The target is the tail fiber protein from Kleczkowskavirus.

Target sequence: MDIQGALFTNQNATGNGNAVSLLSGGQYIFDVAGTFGGTTVKLQRLASDKATWIDVGSDASFTAAGHVLVTLSAGQYRAVSTGGAPAGIYSSLRSAF

Starting nanobody, numbered sequentially along the chain: QVQLVESGGGLVQPGGRLRLSCAASGFGDGIISMQWYRQSPGTERELVAAINTGTDYTDYGDSVKGRFTISRDNAKTTVYLEMNSLKPEDTATYYCSANDATSQYWGRGTQVTVSS

Modelled complex:
Amino acid sequence: MDIQGALFTNQNATGNGNAVSLLSGGQYIFDVAGTFGGTTVKLQRLASDKATWIDVGSDASFTAAGHVLVTLSAGQYRAVSTGGAPAGIYSSLRSAF
Amino acid sequence: QVQLVESGGGLVQPGGRLRLSCAASGFGDGIISMQWYRQSPGTERELVAAINTGTDYTDYGDSVKGRFTISRDNAKTTVYLEMNSLKPEDTATYYCSANDATSQYWGRGTQVTVSS
Repeated sequence: MDIQGALFTNQNATGNGNAVSLLSGGQYIFDVAGTFGGTTVKLQRLASDKATWIDVGSDASFTAAGHVLVTLSAGQYRAVSTGGAPAGIYSSLRSAF
Repeated sequence: QVQLVESGGGLVQPGGRLRLSCAASGFGDGIISMQWYRQSPGTERELVAAINTGTDYTDYGDSVKGRFTISRDNAKTTVYLEMNSLKPEDTATYYCSANDATSQYWGRGTQVTVSS
């Protein structure tokens, strides 16, 4: 198991996932799996004020299991689960290449 | 076969109360999460309430927090929505939904109308 890049590990409630640091910009795969129970899972990045988390974009948002290629800069990222009653949500951010 | 059957909808005056029920059957592997959604004509379907049946974690849409309560029976095959302090804007078709390990399933809906 590659702990580096894990955003959610067995998430059973709404909330913020683990922040991960990307040391280099590039293309990554954002994936989400599990039982959504009405939740929406989104990828966010920490803004330059080091306090505000901003949605990466509409493509990096899921209401059911899936994956997407995203182009990201270096920085800190997290997943967030909003609404619903999710069960067993897993999510990661992996280098695409 | 999986079935979700809603009941308890109807016409009620503002400030009134209703209790919706959703009976689930045919879930071989068990139900992991159950939800209530609603939809009015010309709008998108919105999540009203949800419950994680393993943990009893619940969540509610902002517009219904404090007024609606989701719960389930001891056998965990029926989910309820207690609706208090009803408003005209709560008028919608209410749908029950449930997840097993692989899929999400939907009922046919029950109408709730709040009108003076």

Every structure and outcome here is a computed prediction, and none has been tested by experiment.

Q: The starting nanobody is our first template, the best design so far. Its Ser33, in CDR1, hydrogen-bonds to the backbone of target Ala85. What happens with glycine in place of Ser33?

A: The mutant is inferior by the score. Gly33 only grazes Ala85, and the pose shifts. Binder Ile32 trades target Thr35 for Ala85, while binder Gln35 gains a hydrogen bond to the target's Gly37 backbone and contact with Gly38. Binder Leu47 and Ala50 lose target Gly83 and Gly84, respectively. The serine hydroxyl probably helps hold the nanobody in register.

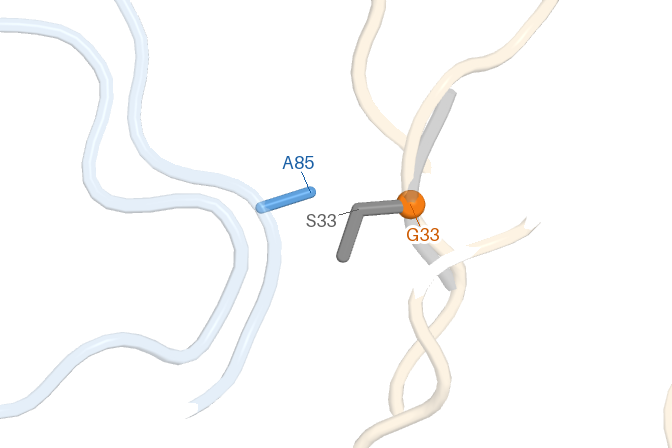
Glycine in place of Ser33 near target Ala85, with the old binder laid onto the new pose, the old side chain gray, the new residue orange and the target blue. Dashes in these pictures mark polar contacts in a single prediction; some don't hold up in repeat predictions, and the text doesn't count them.

Q: Binder Asp59, in CDR2, lies against target Gly83 and Gly84 and hydrogen-bonds to the Gly84 backbone. How does histidine in place of Asp59 fare?

A: By the score it is far inferior, and the model cannot place it reliably. Glycines leave the target's backbone exposed to a short polar side chain, and a ring may be unable to approach in the same way.

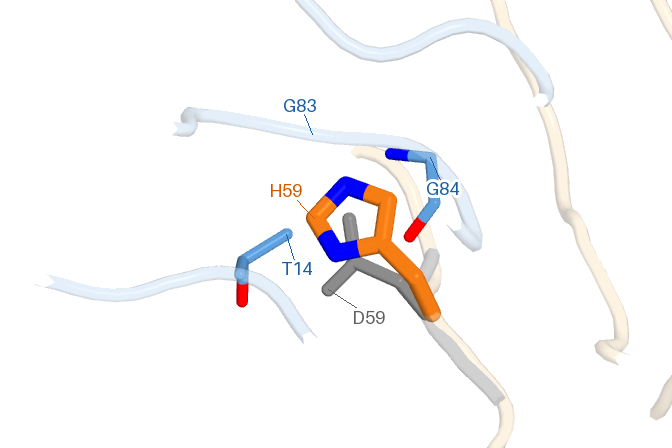
Histidine in place of Asp59, with target Thr14, Gly83 and Gly84.

Q: Binder Tyr57, also in CDR2, rests on target Ala13, Thr14 and Ala85 and hydrogen-bonds to Thr14. What about leucine in place of Tyr57?

A: This mutant is far inferior by the score, with no dependable pose. Leucine is hydrophobic but shorter and has no hydroxyl, so it probably cannot bridge the two target loops as tyrosine does.

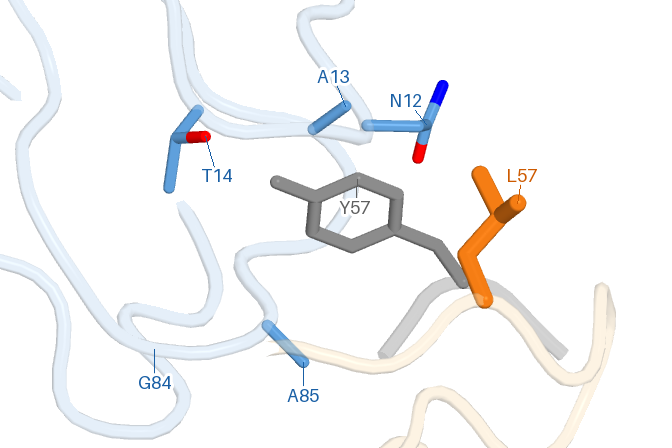
Leucine in place of Tyr57, with target Ala13, Thr14 and Ala85.

Q: Asn52, in the binder's CDR2, hydrogen-bonds to the backbone of target Pro86. What follows from phenylalanine in place of Asn52?

A: The result is far inferior by the score, and its placement is uncertain. Phenylalanine adds bulk and cannot make that hydrogen bond, and either could be responsible.

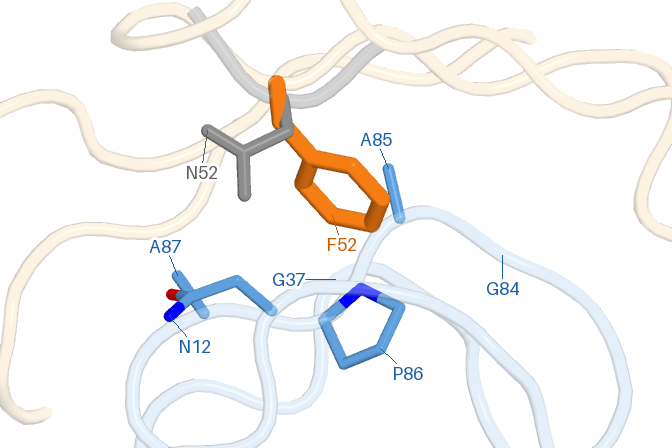
Phenylalanine in place of Asn52, with target Asn12, Ala85 and Pro86.

Q: Suppose we put lysine in place of Tyr57, the binder ring that covers target Ala13, Thr14 and Ala85. What then?

A: It is inferior by the score, and no trustworthy pose emerges. Lysine has length and can donate hydrogen bonds, but a flexible, charged chain seems a poor cover for two alanines.

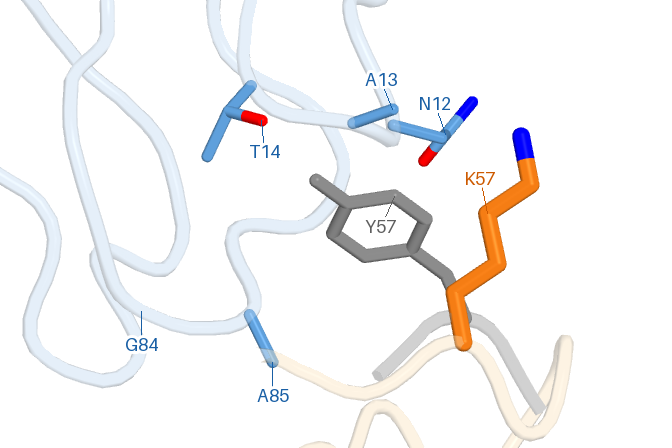
Lysine in place of Tyr57, with target Ala13, Thr14 and Ala85.

Q: Binder Ile32, in CDR1, leans on target Thr35. What does aspartate in place of Ile32 do?

A: The mutant is superior by the score and becomes the template. Asp32 keeps the contact with Thr35 and adds a hydrogen bond to it. Threonine has a polar side that isoleucine cannot satisfy, which likely explains the gain.

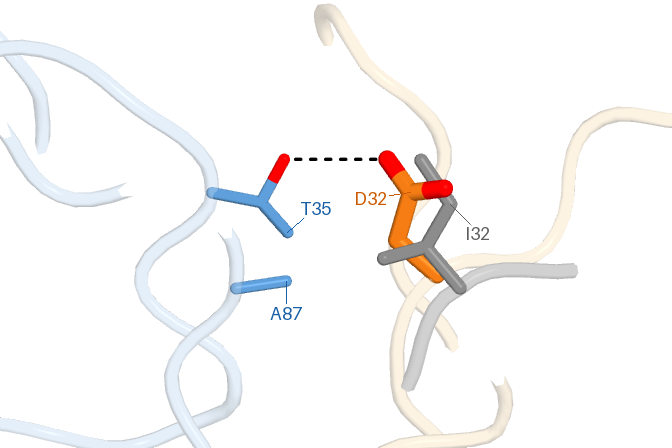
Aspartate in place of Ile32, with target Thr35 and Ala87.

Q: With Asp32 carried forward, binder Asn52 still bonds to the backbone of target Pro86. How does methionine in place of Asn52 compare?

A: It proves far inferior by the score, and the model finds no convincing arrangement. Methionine is more pliable than phenylalanine, so their shared lack of an amide may matter more than rigidity.

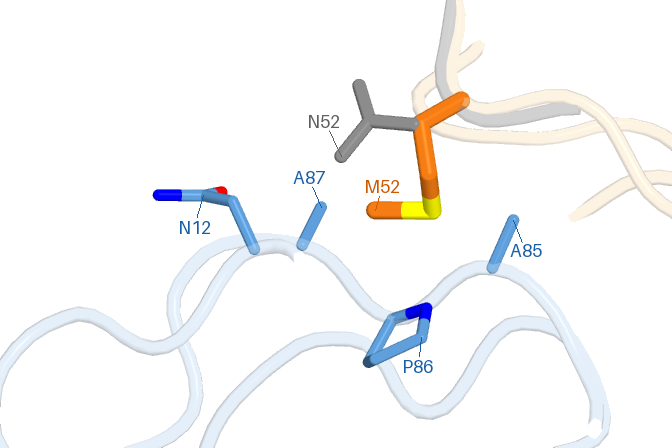
Methionine in place of Asn52, with target Asn12, Ala85 and Pro86.

Q: Binder Ile51, in CDR2, only brushes target Ala85. What is the effect of lysine in place of Ile51?

A: By the score the mutant is far inferior, and its pose is unreliable. So faint a contact does not explain this. The side chain here usually faces the nanobody's core, where a charge could disturb CDR2.

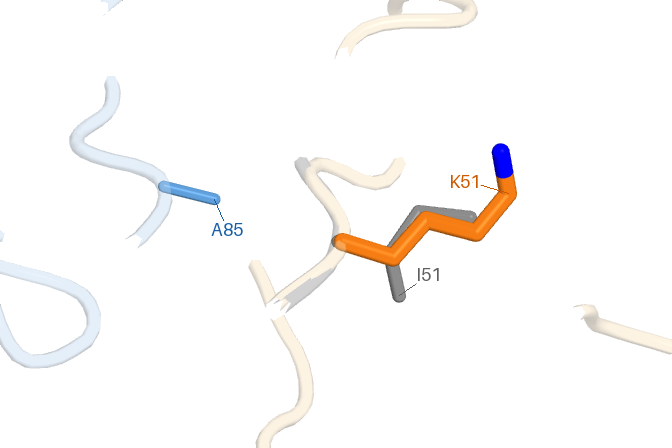
Lysine in place of Ile51, with target Ala85.

Q: In the current template, binder Tyr57 rests on target Ala13 and Ala85 and bonds to Thr14. What do we get with methionine in place of Tyr57?

A: We get a mutant that is inferior by the score. Met57 still lies against Ala13, but the Ala85 contact and the Thr14 hydrogen bond are gone. A long nonpolar chain appears to do only part of the tyrosine's job.

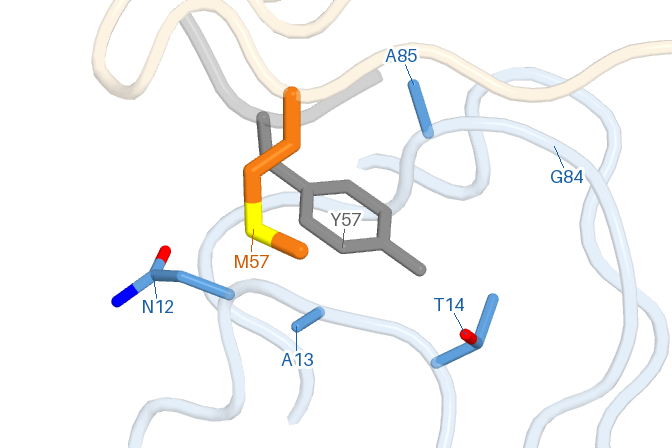
Methionine in place of Tyr57, with target Ala13, Thr14 and Ala85.

Q: Binder Ser33 has its hydrogen bond to the backbone of target Ala85. How about leucine in place of Ser33?

A: The change is far inferior by the score and leaves the pose in doubt. Like glycine, leucine lacks the hydroxyl, and it may also crowd a spot where the two proteins come close.

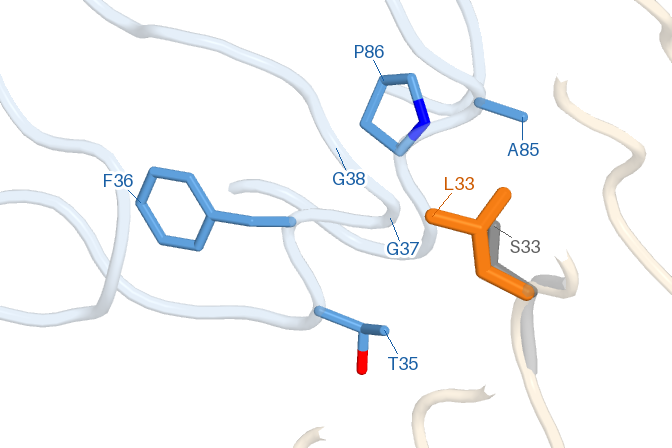
Leucine in place of Ser33, with target Thr35, Gly37, Ala85 and Pro86.

Q: Binder Gln35, at the end of CDR1, sits against target Gly37. Where does phenylalanine in place of Gln35 leave us?

A: The mutant is far inferior by the score, without a settled position on the target. A rigid ring may not fit against this glycine loop as a flexible polar chain does.

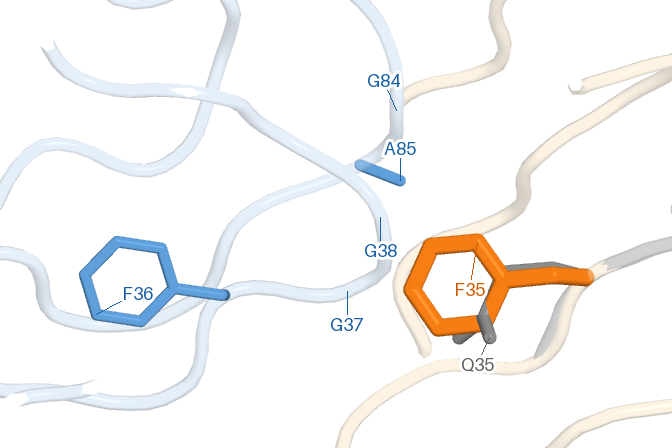
Phenylalanine in place of Gln35, with target Phe36, Gly37 and Gly38.

Q: Consider threonine in place of Asn52, the binder's link to the backbone of target Pro86. How does it rank?

A: It ranks as far inferior by the score, and the model is unsure where it sits. Threonine is small and polar, so those traits alone are not enough. The position probably needs the reach and geometry of asparagine's amide.

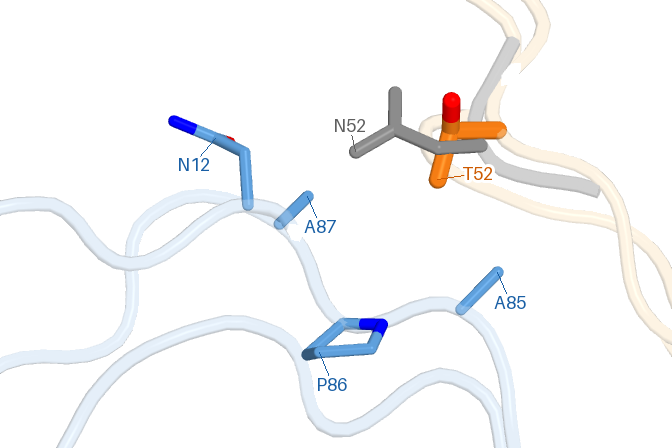
Threonine in place of Asn52, with target Asn12, Ala85 and Pro86.

Q: What happens with lysine in place of Tyr57 now that the template carries Asp32? The tyrosine spans target Ala13 and Ala85 and bonds to Thr14.

A: Against this template it is far inferior by the score, again with no reliable pose. The added bond in CDR1 apparently cannot make up for losing the ring.

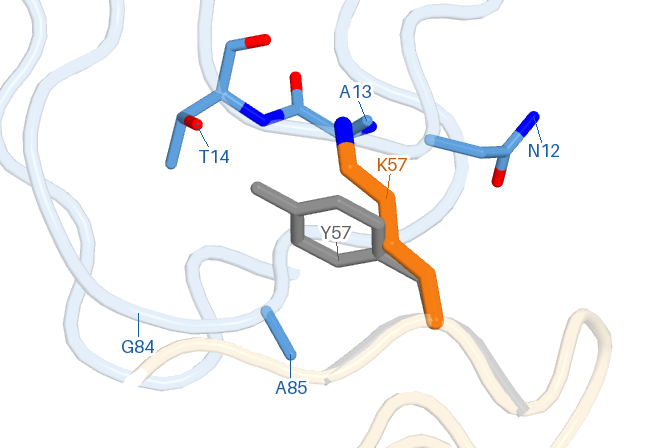
Lysine in place of Tyr57 in the Asp32 template, with target Ala13, Thr14 and Ala85.

Q: Binder Thr53, in CDR2, has no consistent contact with the target. What comes of leucine in place of Thr53?

A: The mutant is far inferior by the score and cannot be placed with confidence. The contacts offer no explanation. Thr53 may help shape the loop that presents its neighbour Asn52.

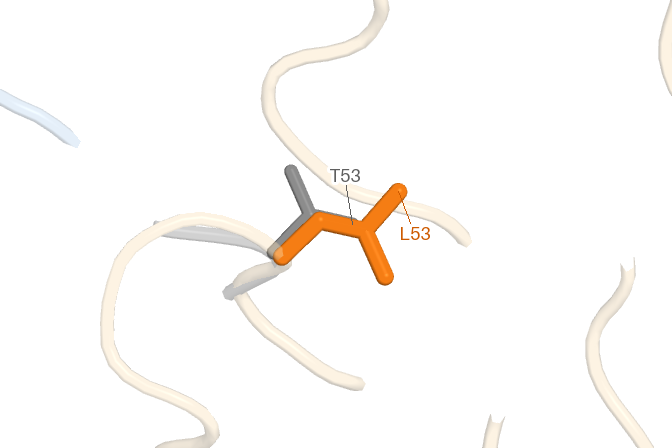
Leucine in place of Thr53, with no target residue near enough to draw.

Q: Binder Asp59 now touches target Gly84 and hydrogen-bonds to its backbone. How does proline in place of Asp59 do?

A: By the score it is far inferior, and its pose is doubtful. Proline's side chain cannot hydrogen-bond, and it may distort the binder's strand. Taken with histidine, this suggests that aspartate's fit to the glycine backbone is quite specific.

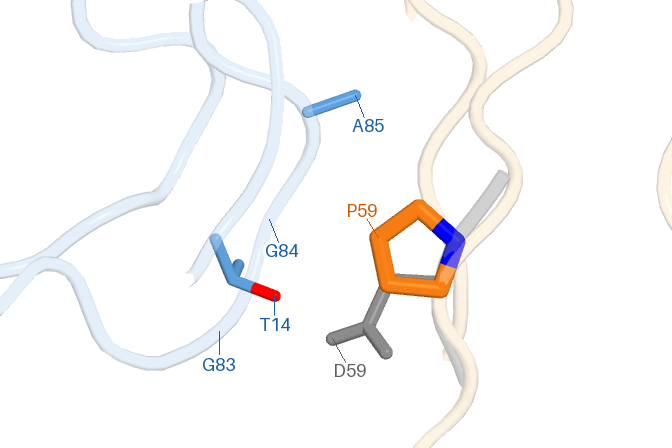
Proline in place of Asp59, with target Gly83, Gly84 and Ala85.

Q: What of aspartate in place of Tyr57, where the binder meets target Ala13 and Ala85 and bonds to Thr14?

A: That mutant is far inferior by the score, with no credible pose. Aspartate suits target Thr35, but here it is probably too short to reach Thr14 and too polar to cover the alanines.

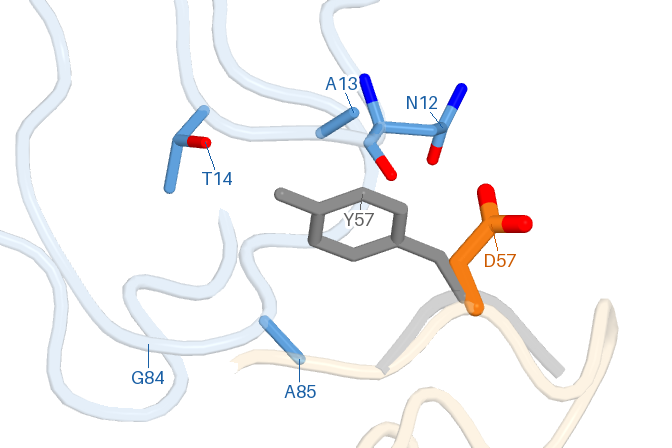
Aspartate in place of Tyr57, with target Ala13, Thr14 and Ala85.

Q: Binder Ala101, in CDR3, makes only glancing contact with target Thr35. What does arginine in place of Ala101 bring?

A: The mutant is superior by the score and takes over as the template. Arg101 also just skims Thr35, so the contacts do not account for the improvement. This position may simply have room for a long polar chain.

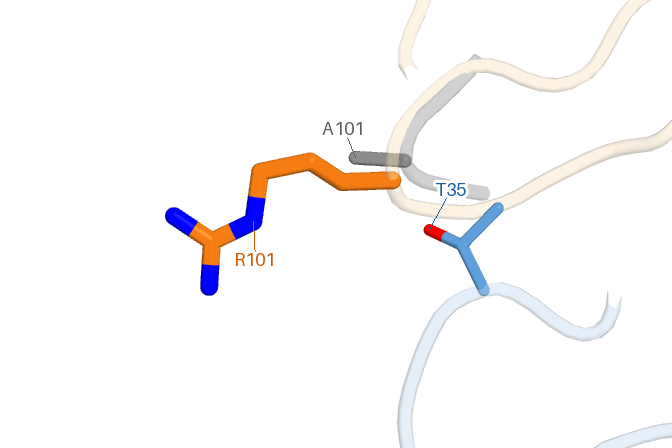
Arginine in place of Ala101, with target Thr35.

Q: The template has Asp32 and Arg101, and its Tyr57 keeps the same contacts with target Ala13, Thr14 and Ala85. How does methionine in place of Tyr57 fare here?

A: Once more it is inferior by the score. Met57 merely grazes Ala85, losing both Ala13 and the bond to Thr14. Methionine's contacts differ between templates, which suggests it has no firm seat.

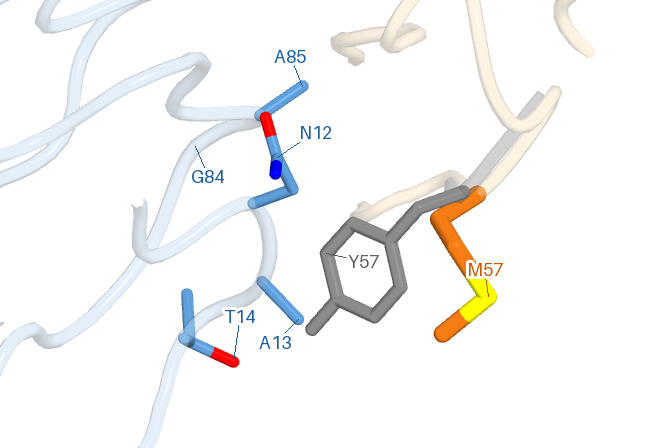
Methionine in place of Tyr57 in the Arg101 template, with target Ala13, Thr14 and Ala85.

Q: Binder Asn99, in CDR3, presses against target Thr35. What happens with serine in place of Asn99?

A: By the score this mutant is superior, and it becomes the template. Ser99 touches target Thr35 and Gly37 only lightly, but other binder residues gain contacts. Asp32 now lies against target Ala87, and Arg101 meets target Gly34 and hydrogen-bonds through its own backbone to Thr35. The smaller side chain probably lets CDR1 and CDR3 settle closer.

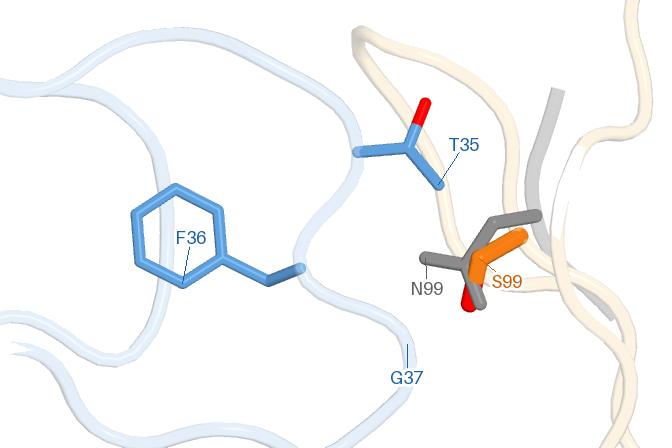
Serine in place of Asn99, with target Thr35, Phe36 and Gly37.

The best design overall carries Asp32, Ser99 and Arg101. It is far superior to the starting nanobody by the score, and its interface is predicted with confidence.

Final sequence: QVQLVESGGGLVQPGGRLRLSCAASGFGDGIDSMQWYRQSPGTERELVAAINTGTDYTDYGDSVKGRFTISRDNAKTTVYLEMNSLKPEDTATYYCSASDRTSQYWGRGTQVTVSS

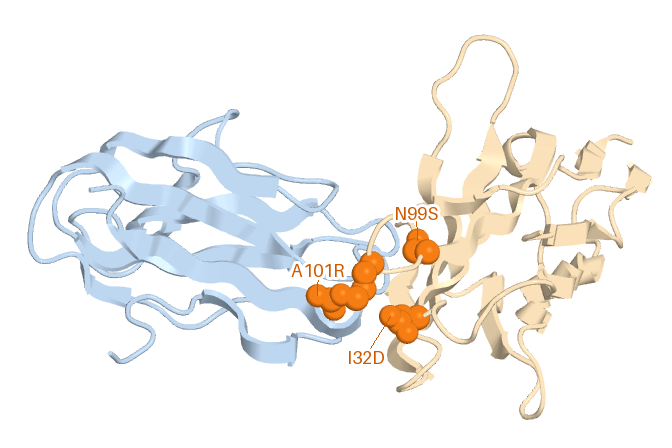
The final complex, with the target pale blue, the binder pale orange and the side chains that differ from the start as orange spheres.

On this target's loops, rich in glycine, alanine and threonine, the predictions favor precisely placed hydrogen bonds, many of them to exposed backbone. The binder needs a small hydroxyl at Ser33 for target Ala85, and a short carboxylate at Asp59 for target Gly84. It needs the amide of Asn52 for target Pro86, and in the final model this residue also bonds to target Asn12. Binder Tyr57 supplies a ring over target Ala13 and Ala85 along with a bond to Thr14, and no replacement tried matches it. Binder Gln35, Ala50 and Thr55 complete the fit against target Gly37, Gly84 and Ala85, and Asn12, respectively.

Around target Thr35, the predictions favor a hydrogen-bonding aspartate at binder position 32, a small serine at 99 and arginine at 101. They disfavor bulky hydrophobic side chains at binder positions 33, 35 and 52, the loss of the hydroxyl at 33, histidine or proline at 59, and any loss of the tyrosine at 57. Binder Ile51 and Thr53 also appear best left alone, even though they have little or no contact with the target.